# Designing a binder for the strand surface of RimM

The target is the ribosome maturation factor RimM, a bacterial protein that helps the small ribosomal subunit mature. The binder covers a largely greasy surface: exposed strands rich in isoleucine, valine and phenylalanine, beside the flexible start of the chain. Acidic residues are scattered around this patch, with a few basic ones among them. A good partner must therefore offer both oily surface and well-placed charge.

Every structure and every verdict here is computed from predicted complexes; none comes from a laboratory measurement.

The target sequence: MIRQEEVYRIGRLGKPHGVKGELSFQFSDDVFDRVDADFLVLEIDGILVPFFMEAYRSRSSEVALVKFADVDTEEQARELTGCSVYFPREHAEADTENASWPEIIGYAVVDAGTGQTVGRIADVDTSTVNTLFAVQTDAGGECLIPASDELVTGVDKAARTLTMTIPDGLLSLD

The starting binder, a 74-residue minibinder: QLTLEERFEALADEAAEVYRNGGDEEEIEELFEQMSDLLSGMSRAAFYRLRSWLFQKLEYDPEAQRFFIEALRR

A model of the two together, with the target as the first chain:
Amino acid sequence: MIRQEEVYRIGRLGKPHGVKGELSFQFSDDVFDRVDADFLVLEIDGILVPFFMEAYRSRSSEVALVKFADVDTEEQARELTGCSVYFPREHAEADTENASWPEIIGYAVVDAGTGQTVGRIADVDTSTVNTLFAVQTDAGGECLIPASDELVTGVDKAARTLTMTIPDGLLSLD
Amino acid sequence: QLTLEERFEALADEAAEVYRNGGDEEEIEELFEQMSDLLSGMSRAAFYRLRSWLFQKLEYDPEAQRFFIEALRR
């Protein structure tokens, strides 16, 4: 079965569009378009299930209409309304130049100065103009690290690591 | 005796292998029909688990995925 660590969340299915099985798809990551994906992964009753797309078309930078190959009626489409949509990390690795905030959740943060793993990104806080990584440390605490281009020195999608220059004193507040 | 899930897995593996080797179209069609018959007898949850397993087992191969989609379109 597809496991949660093999995928990351890219959006949610909305209401049916029309009577032939099209669905609104609200997305936070356009990786599926960037790599010309054939499928999306839906969570249904706690199970990650692949659904193959016949077609999709953009409505905006955050909304598309999608037609899945095995979803042909409004009733079938209604059953999928509200499902969380995921994308396989291995397929996203084909785009080595672009990583999104949803994609890096779960990545290990490596301190560039020490070479040691600080913890794992649990969330990315974009609620203010200063984006912050919420990093879960092995000590059981949470460390907020500024997510600036100057501090991020490397991204390795295959290893799922983010290398950062971490300001002195930030970790010693534990 | 093999379970429905084990029988589907065996058919899917055979279909994928025949396809990869440029195999006989009639053999592939026969395997597809057997897979389709098995799916009609499965519960919704069992079906989704096998769909997830098959997809991962076939290493996200787009050509093998087409055979899986055909099995679902009854």

The starting binder lays its helix 3 along target strand residues I44, I47, V49 and P50. Y60, in the loop that follows, reaches F39 and H91, while helix 4 covers F52. Each trial below changes the parent sequence, meaning the best design so far.

## R44Y with R51Y

What happens when two arginines on helix 3 become tyrosines? In the parent sequence, binder R44 forms a salt bridge with target D45. Binder R51 does more: it packs on V49 and F51, hydrogen-bonds to the backbone of P50 and pairs with the acid D70.

The double mutant is a far poorer predicted binder, so the parent sequence stays. The model does not place either tyrosine reliably, so there are no new contacts to compare. Tyrosine is aromatic but carries no positive charge to offer D45 or D70, which may contribute. The trial cannot divide the blame between the two positions.

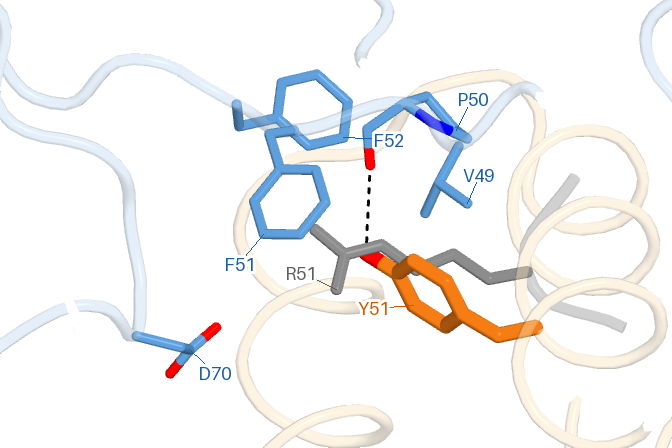
Close-up of R51Y, with the old side chain gray, the new one orange and target residues V49, P50, F51, F52 and D70 blue. Here and below, any dashes link polar atoms that lie close in one sampled model; the text goes by what most predictions agree on, which may be fewer bonds.

## R44A with F55L

Suppose R44 is cut back to alanine while F55, also on helix 3, becomes leucine. R44 still has its salt bridge with D45 to lose, and F55 packs on target P50 and F52. Is leucine greasy enough to stand in?

The modelled interaction gets weaker, and the parent sequence is kept. Again the new side chains have no dependable position. Losing a charge and losing an aromatic ring are both plausible causes, but they came together and neither can be singled out.

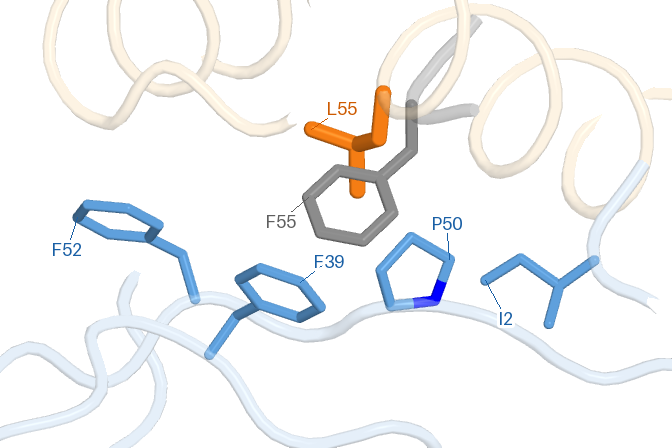
Close-up of F55L, with target residues I2, F39, P50 and F52.

## R51H

Here R51 changes alone. Can histidine, a smaller and often uncharged side chain, replace an arginine that touches V49 and F51, the backbone of P50 and the acid D70?

H51 scores below the parent sequence, which remains in place. This time the loss belongs to one mutation, although the model cannot settle where the histidine sits. A reasonable inference is that histidine lacks the length and lasting positive charge that let arginine serve both greasy and acidic neighbors.

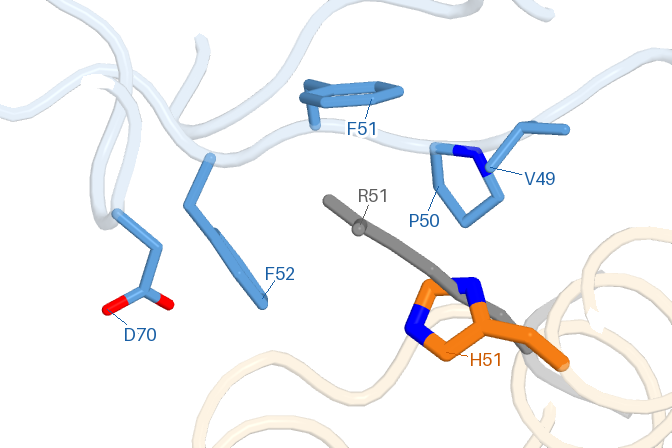
Close-up of R51H, with target residues V49, P50, F51, F52 and D70.

## I69F

Helix 4 contributes binder I69, which packs on F52 and A69 of the target. Would a larger, aromatic side chain fit here?

Predicted binding is greatly improved, and I69F joins the parent sequence. F69 packs on P50 and F52, giving up A69. Nearby, binder F55 now reaches P88 and H91, and Y60 reaches E90, while R51 loses its packing on F51. The likely reason is that a broad aromatic ring covers more of this oily patch than isoleucine does.

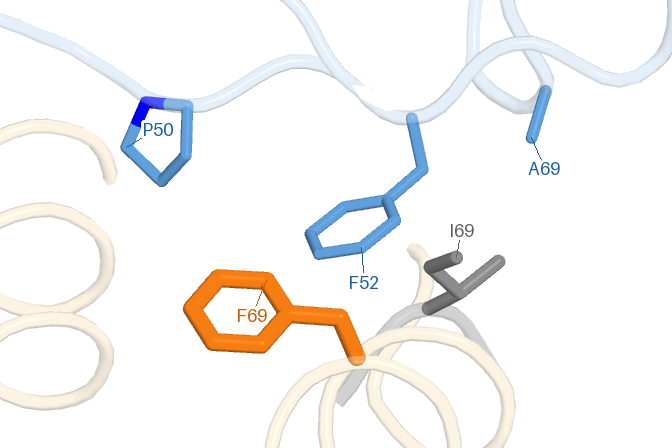
Close-up of I69F, with target residues P50, F52 and A69.

## Q56D with Q65A

Two glutamines change next. Q56, on helix 3, packs on target M1 and I2 and hydrogen-bonds to E6. Q65, on helix 4, hydrogen-bonds to H91. What if the first becomes acidic and the second shrinks to alanine?

The pair is a better predicted binder, and both mutations are carried forward. D56 forms a salt bridge with R3, and its side chain hydrogen-bonds to the backbone of M1. A65 packs on F52. Y60 also gains contacts with I2 and the backbone of R3, although F55 lets go of P88 and H91. An acid facing a basic residue makes chemical sense, but the trial does not show which mutation helps.

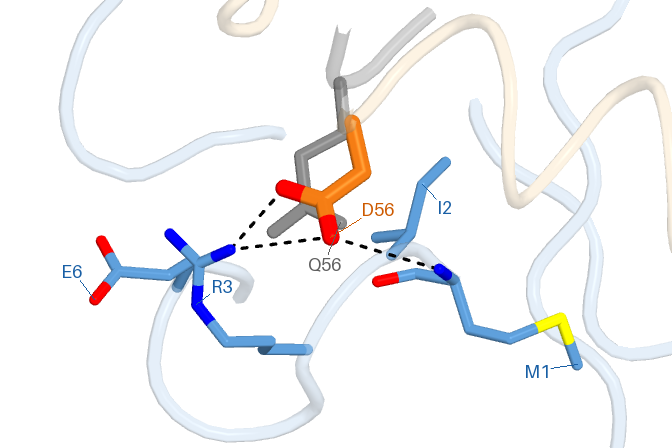
Close-up of Q56D, with target residues M1, I2, R3 and E6.

## A16V

Does a position far from the interface matter? A16 lies on helix 1 and has no steady contact with the target. Valine is slightly larger and just as nonpolar.

The mutant scores above its parent, so A16V is kept. V16 does not touch the target either, and the contacts offer no explanation. An effect on the binder's own packing is possible, but nothing here demonstrates it.

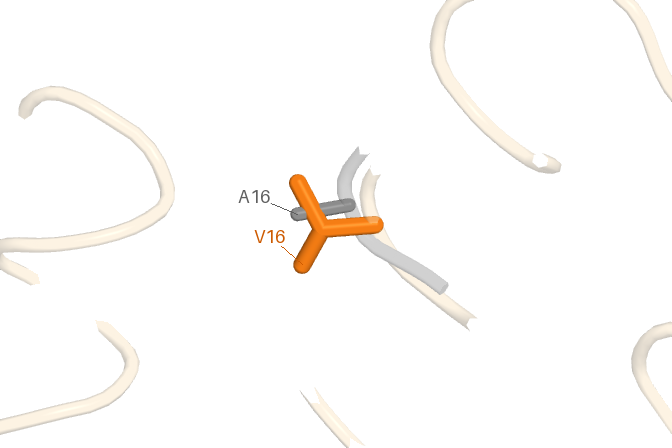
Close-up of A16V, where no target residue is close enough to be drawn.

## T3S

T3 sits in a loop near the start of the binder, away from the target. Does trimming it to serine, which is also small and polar, change anything?

Predicted binding is essentially unchanged, and the parent sequence stays as it was. S3 makes no target contact, which fits such a mild swap at a distant site.

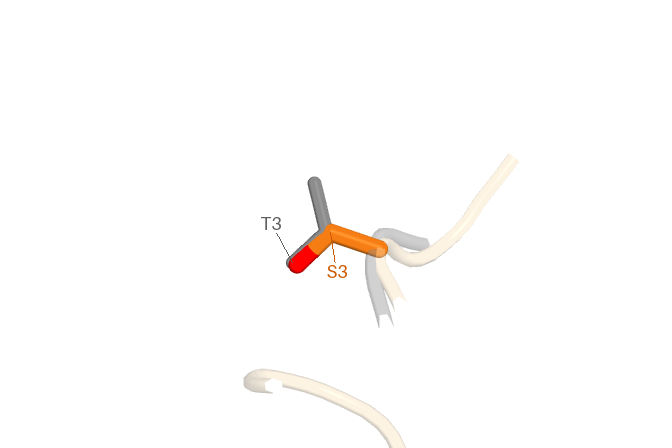
Close-up of T3S, where no target residue is close enough to be drawn.

## W53H with F69N

Now two aromatic residues give way to more polar ones. W53, on helix 3, only grazes target M1, whereas F69 packs on P50 and F52. How much depends on them?

The double mutant falls far below the parent sequence and is set aside. H53 actually packs on M1, but N69 makes only slight contact with A69 and D70. The salt bridge from D56 to R3 disappears as well. Polar asparagine is probably a poor match for the greasy surface that F69 covered, though the paired change leaves the share of each mutation open.

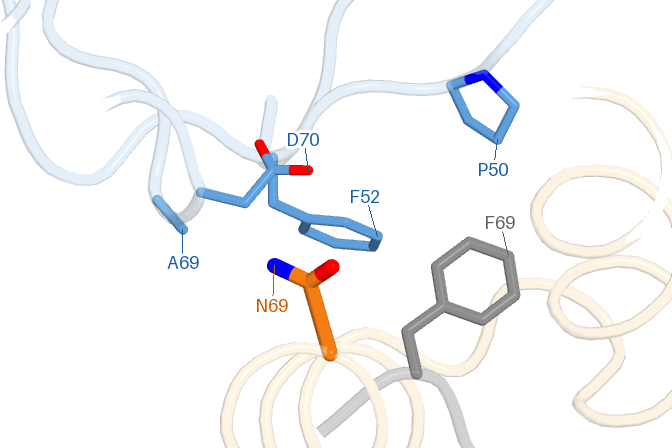
Close-up of F69N, with target residues P50, F52, A69 and D70.

## P62T

P62, near the start of helix 4, packs on target F39 and H91. Could threonine, similar in size but with a hydroxyl, do the same job?

The two designs are level in the predictions, so the parent sequence is retained. T62 keeps both contacts and adds F52. Elsewhere, Y60 loses its hydrogen bond to the backbone of R3. Similar bulk at position 62 may be enough to hold the result steady.

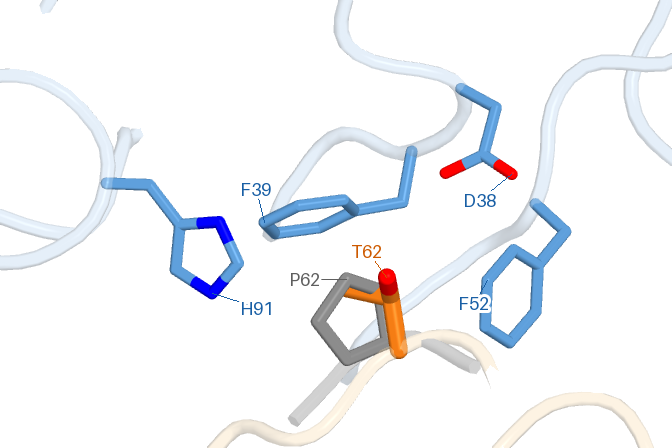
Close-up of P62T, with target residues D38, F39, F52 and H91.

## E25P

Proline often disrupts helices. What does it do at E25, which lies early in helix 2 and does not touch the target?

It makes no real difference to predicted binding, and E25 stays. P25 has no target contact either. Proline is generally better tolerated in the first turn of a helix than in the middle, which may be why the change passes quietly.

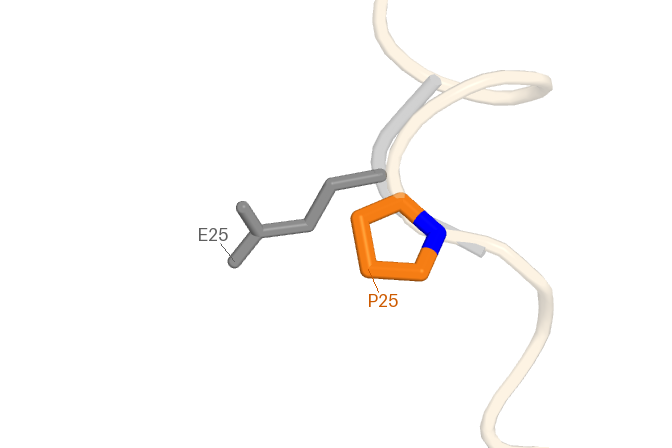
Close-up of E25P, where no target residue is close enough to be drawn.

## W53F with Y60F

This trial keeps both rings aromatic. W53 grazes M1, while Y60 packs on I2, E6 and P88, hydrogen-bonds through its side chain to the backbone of R3, and uses its own backbone to bond with H91. Does the interface need tryptophan's size or tyrosine's hydroxyl?

The double mutant performs about as well as its parent, which is kept. F53 still grazes M1. F60 retains its packing and its backbone bond to H91 but loses the bond to R3. D56 also loses its salt bridge with R3 and comes near E6, a like charge. Keeping the aromatic packing may offset the lost polar contacts.

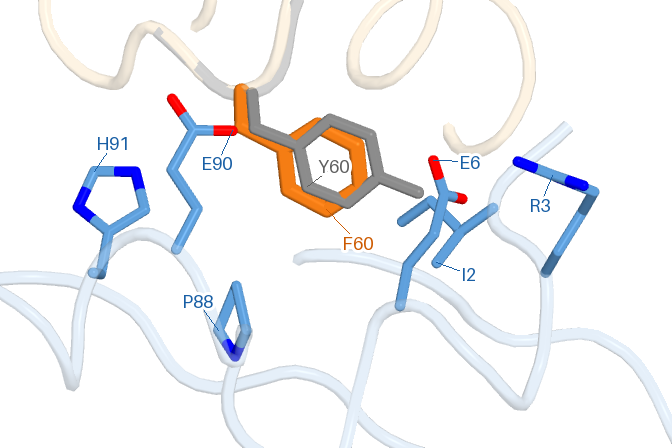
Close-up of Y60F, with target residues I2, R3, E6, P88, E90 and H91.

## R49I with P62N

R49, on helix 3, packs on target M1 and I47, and P62 packs on F39 and H91. What if the arginine becomes purely greasy and the proline becomes polar?

The modelled interaction gets much weaker, so neither mutation is adopted. I49 keeps I47 but loses M1. N62 hydrogen-bonds to D38 and packs on D38, F39 and F52, yet gives up H91. D56 again loses R3 and sits near E6. Shorter isoleucine reaches less of the target than arginine, a possible factor, but the pair does not reveal which change does the harm.

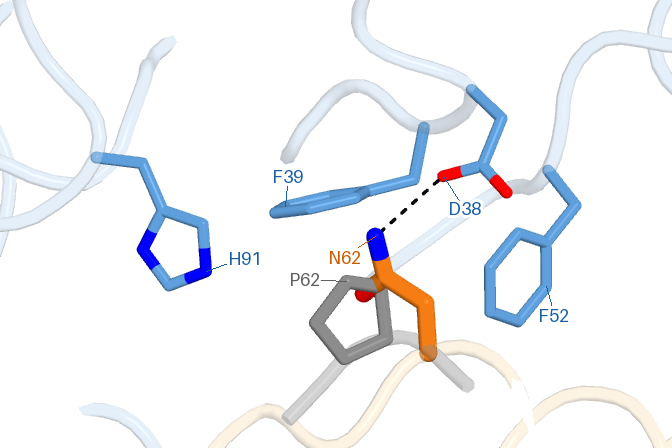
Close-up of P62N, with target residues D38, F39, F52 and H91.

## M42L

M42 lies in the loop before helix 3, without steady target contact. Does exchanging it for leucine, another nonpolar residue of similar size, register at all?

The predictions barely distinguish the two, and M42 remains. L42 also stays clear of the target, as might be expected of a conservative change.

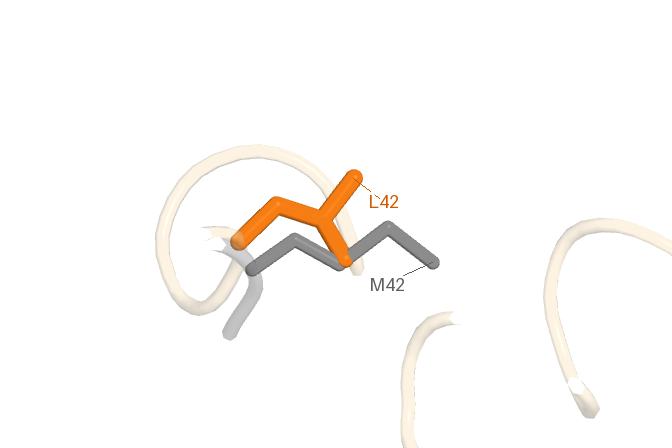
Close-up of M42L, where no target residue is close enough to be drawn.

## L72F

Near the end of the binder, L72 does not touch the target. Could a larger aromatic residue find something to hold?

Phenylalanine neither raises nor lowers the prediction appreciably, and the parent sequence stands. F72 finds no target contact. R51 does shift, trading its salt bridge with D70 for contacts with V49 and P50, including a hydrogen bond to the backbone of P50. Those exchanges may roughly balance.

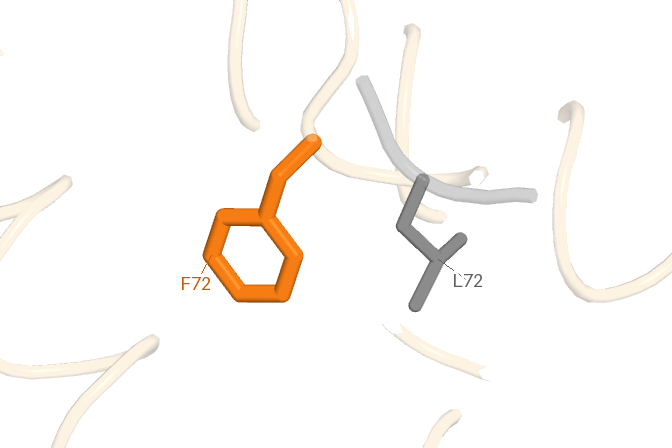
Close-up of L72F, where no target residue is close enough to be drawn.

## D56M with A65T

Is the acid at position 56 essential? D56 has its salt bridge with R3 and its contacts with M1, while A65 packs on F52. Methionine removes the charge, and threonine adds a little bulk and polarity.

Predicted binding holds steady, so the parent sequence is not replaced. M56 still packs on M1, and T65 still packs on F52. The salt bridges from D56 to R3 and from R51 to D70 are both gone, while Y48 gains I47 and Y60 gains a hydrogen bond to E6. Retained greasy contact may compensate for the missing charge pairs.

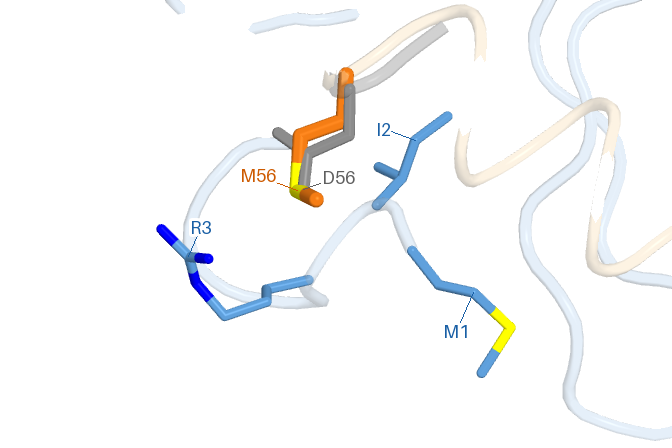
Close-up of D56M, with target residues M1, I2 and R3.

## The design that emerges

The overall best design carries I69F, Q56D, Q65A and A16V, and it is a far better predicted binder than the starting sequence.

The final binder: QLTLEERFEALADEAVEVYRNGGDEEEIEELFEQMSDLLSGMSRAAFYRLRSWLFDKLEYDPEAARFFFEALRR

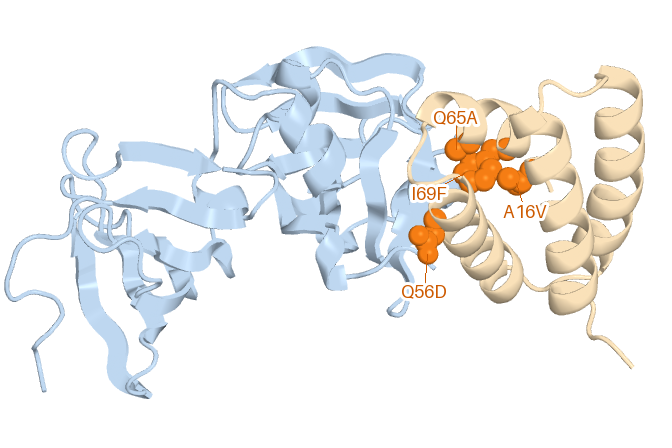
The whole final complex, with the target pale blue, the binder pale orange and the side chains that differ from the start shown as orange spheres.

## What this target wants from a binder

The predictions favor a binder whose helix 3 and helix 4 jointly cover the greasy strands. Position 69 gives the clearest lesson: phenylalanine far outperforms isoleucine against P50 and F52. Asparagine there appeared in a far poorer design, but alongside W53H.

Position 51 favors arginine over histidine, and tyrosine did badly in a pair. Yet R51 can lose its salt bridge with D70 without a change in the overall prediction, so that one contact does not explain its value. The evidence for R44, R49 and F55 is weaker, since each was replaced only alongside another residue. Keeping them is the cautious choice.

Aromatic residues suit positions 53 and 60, where phenylalanine was tolerated at both together. Position 56 accepts aspartate or methionine, so a charge facing R3 looks useful but not essential. Position 65 works with small residues, alanine or threonine, against F52. At position 62, proline and threonine are equivalent, while asparagine remains doubtful because it was tried only with R49I.

The predictions advise against putting polar side chains over the oily patch or giving up arginine at position 51. Away from the interface, most changes did little, but A16V is a reminder that a residue can matter to the prediction without touching the target.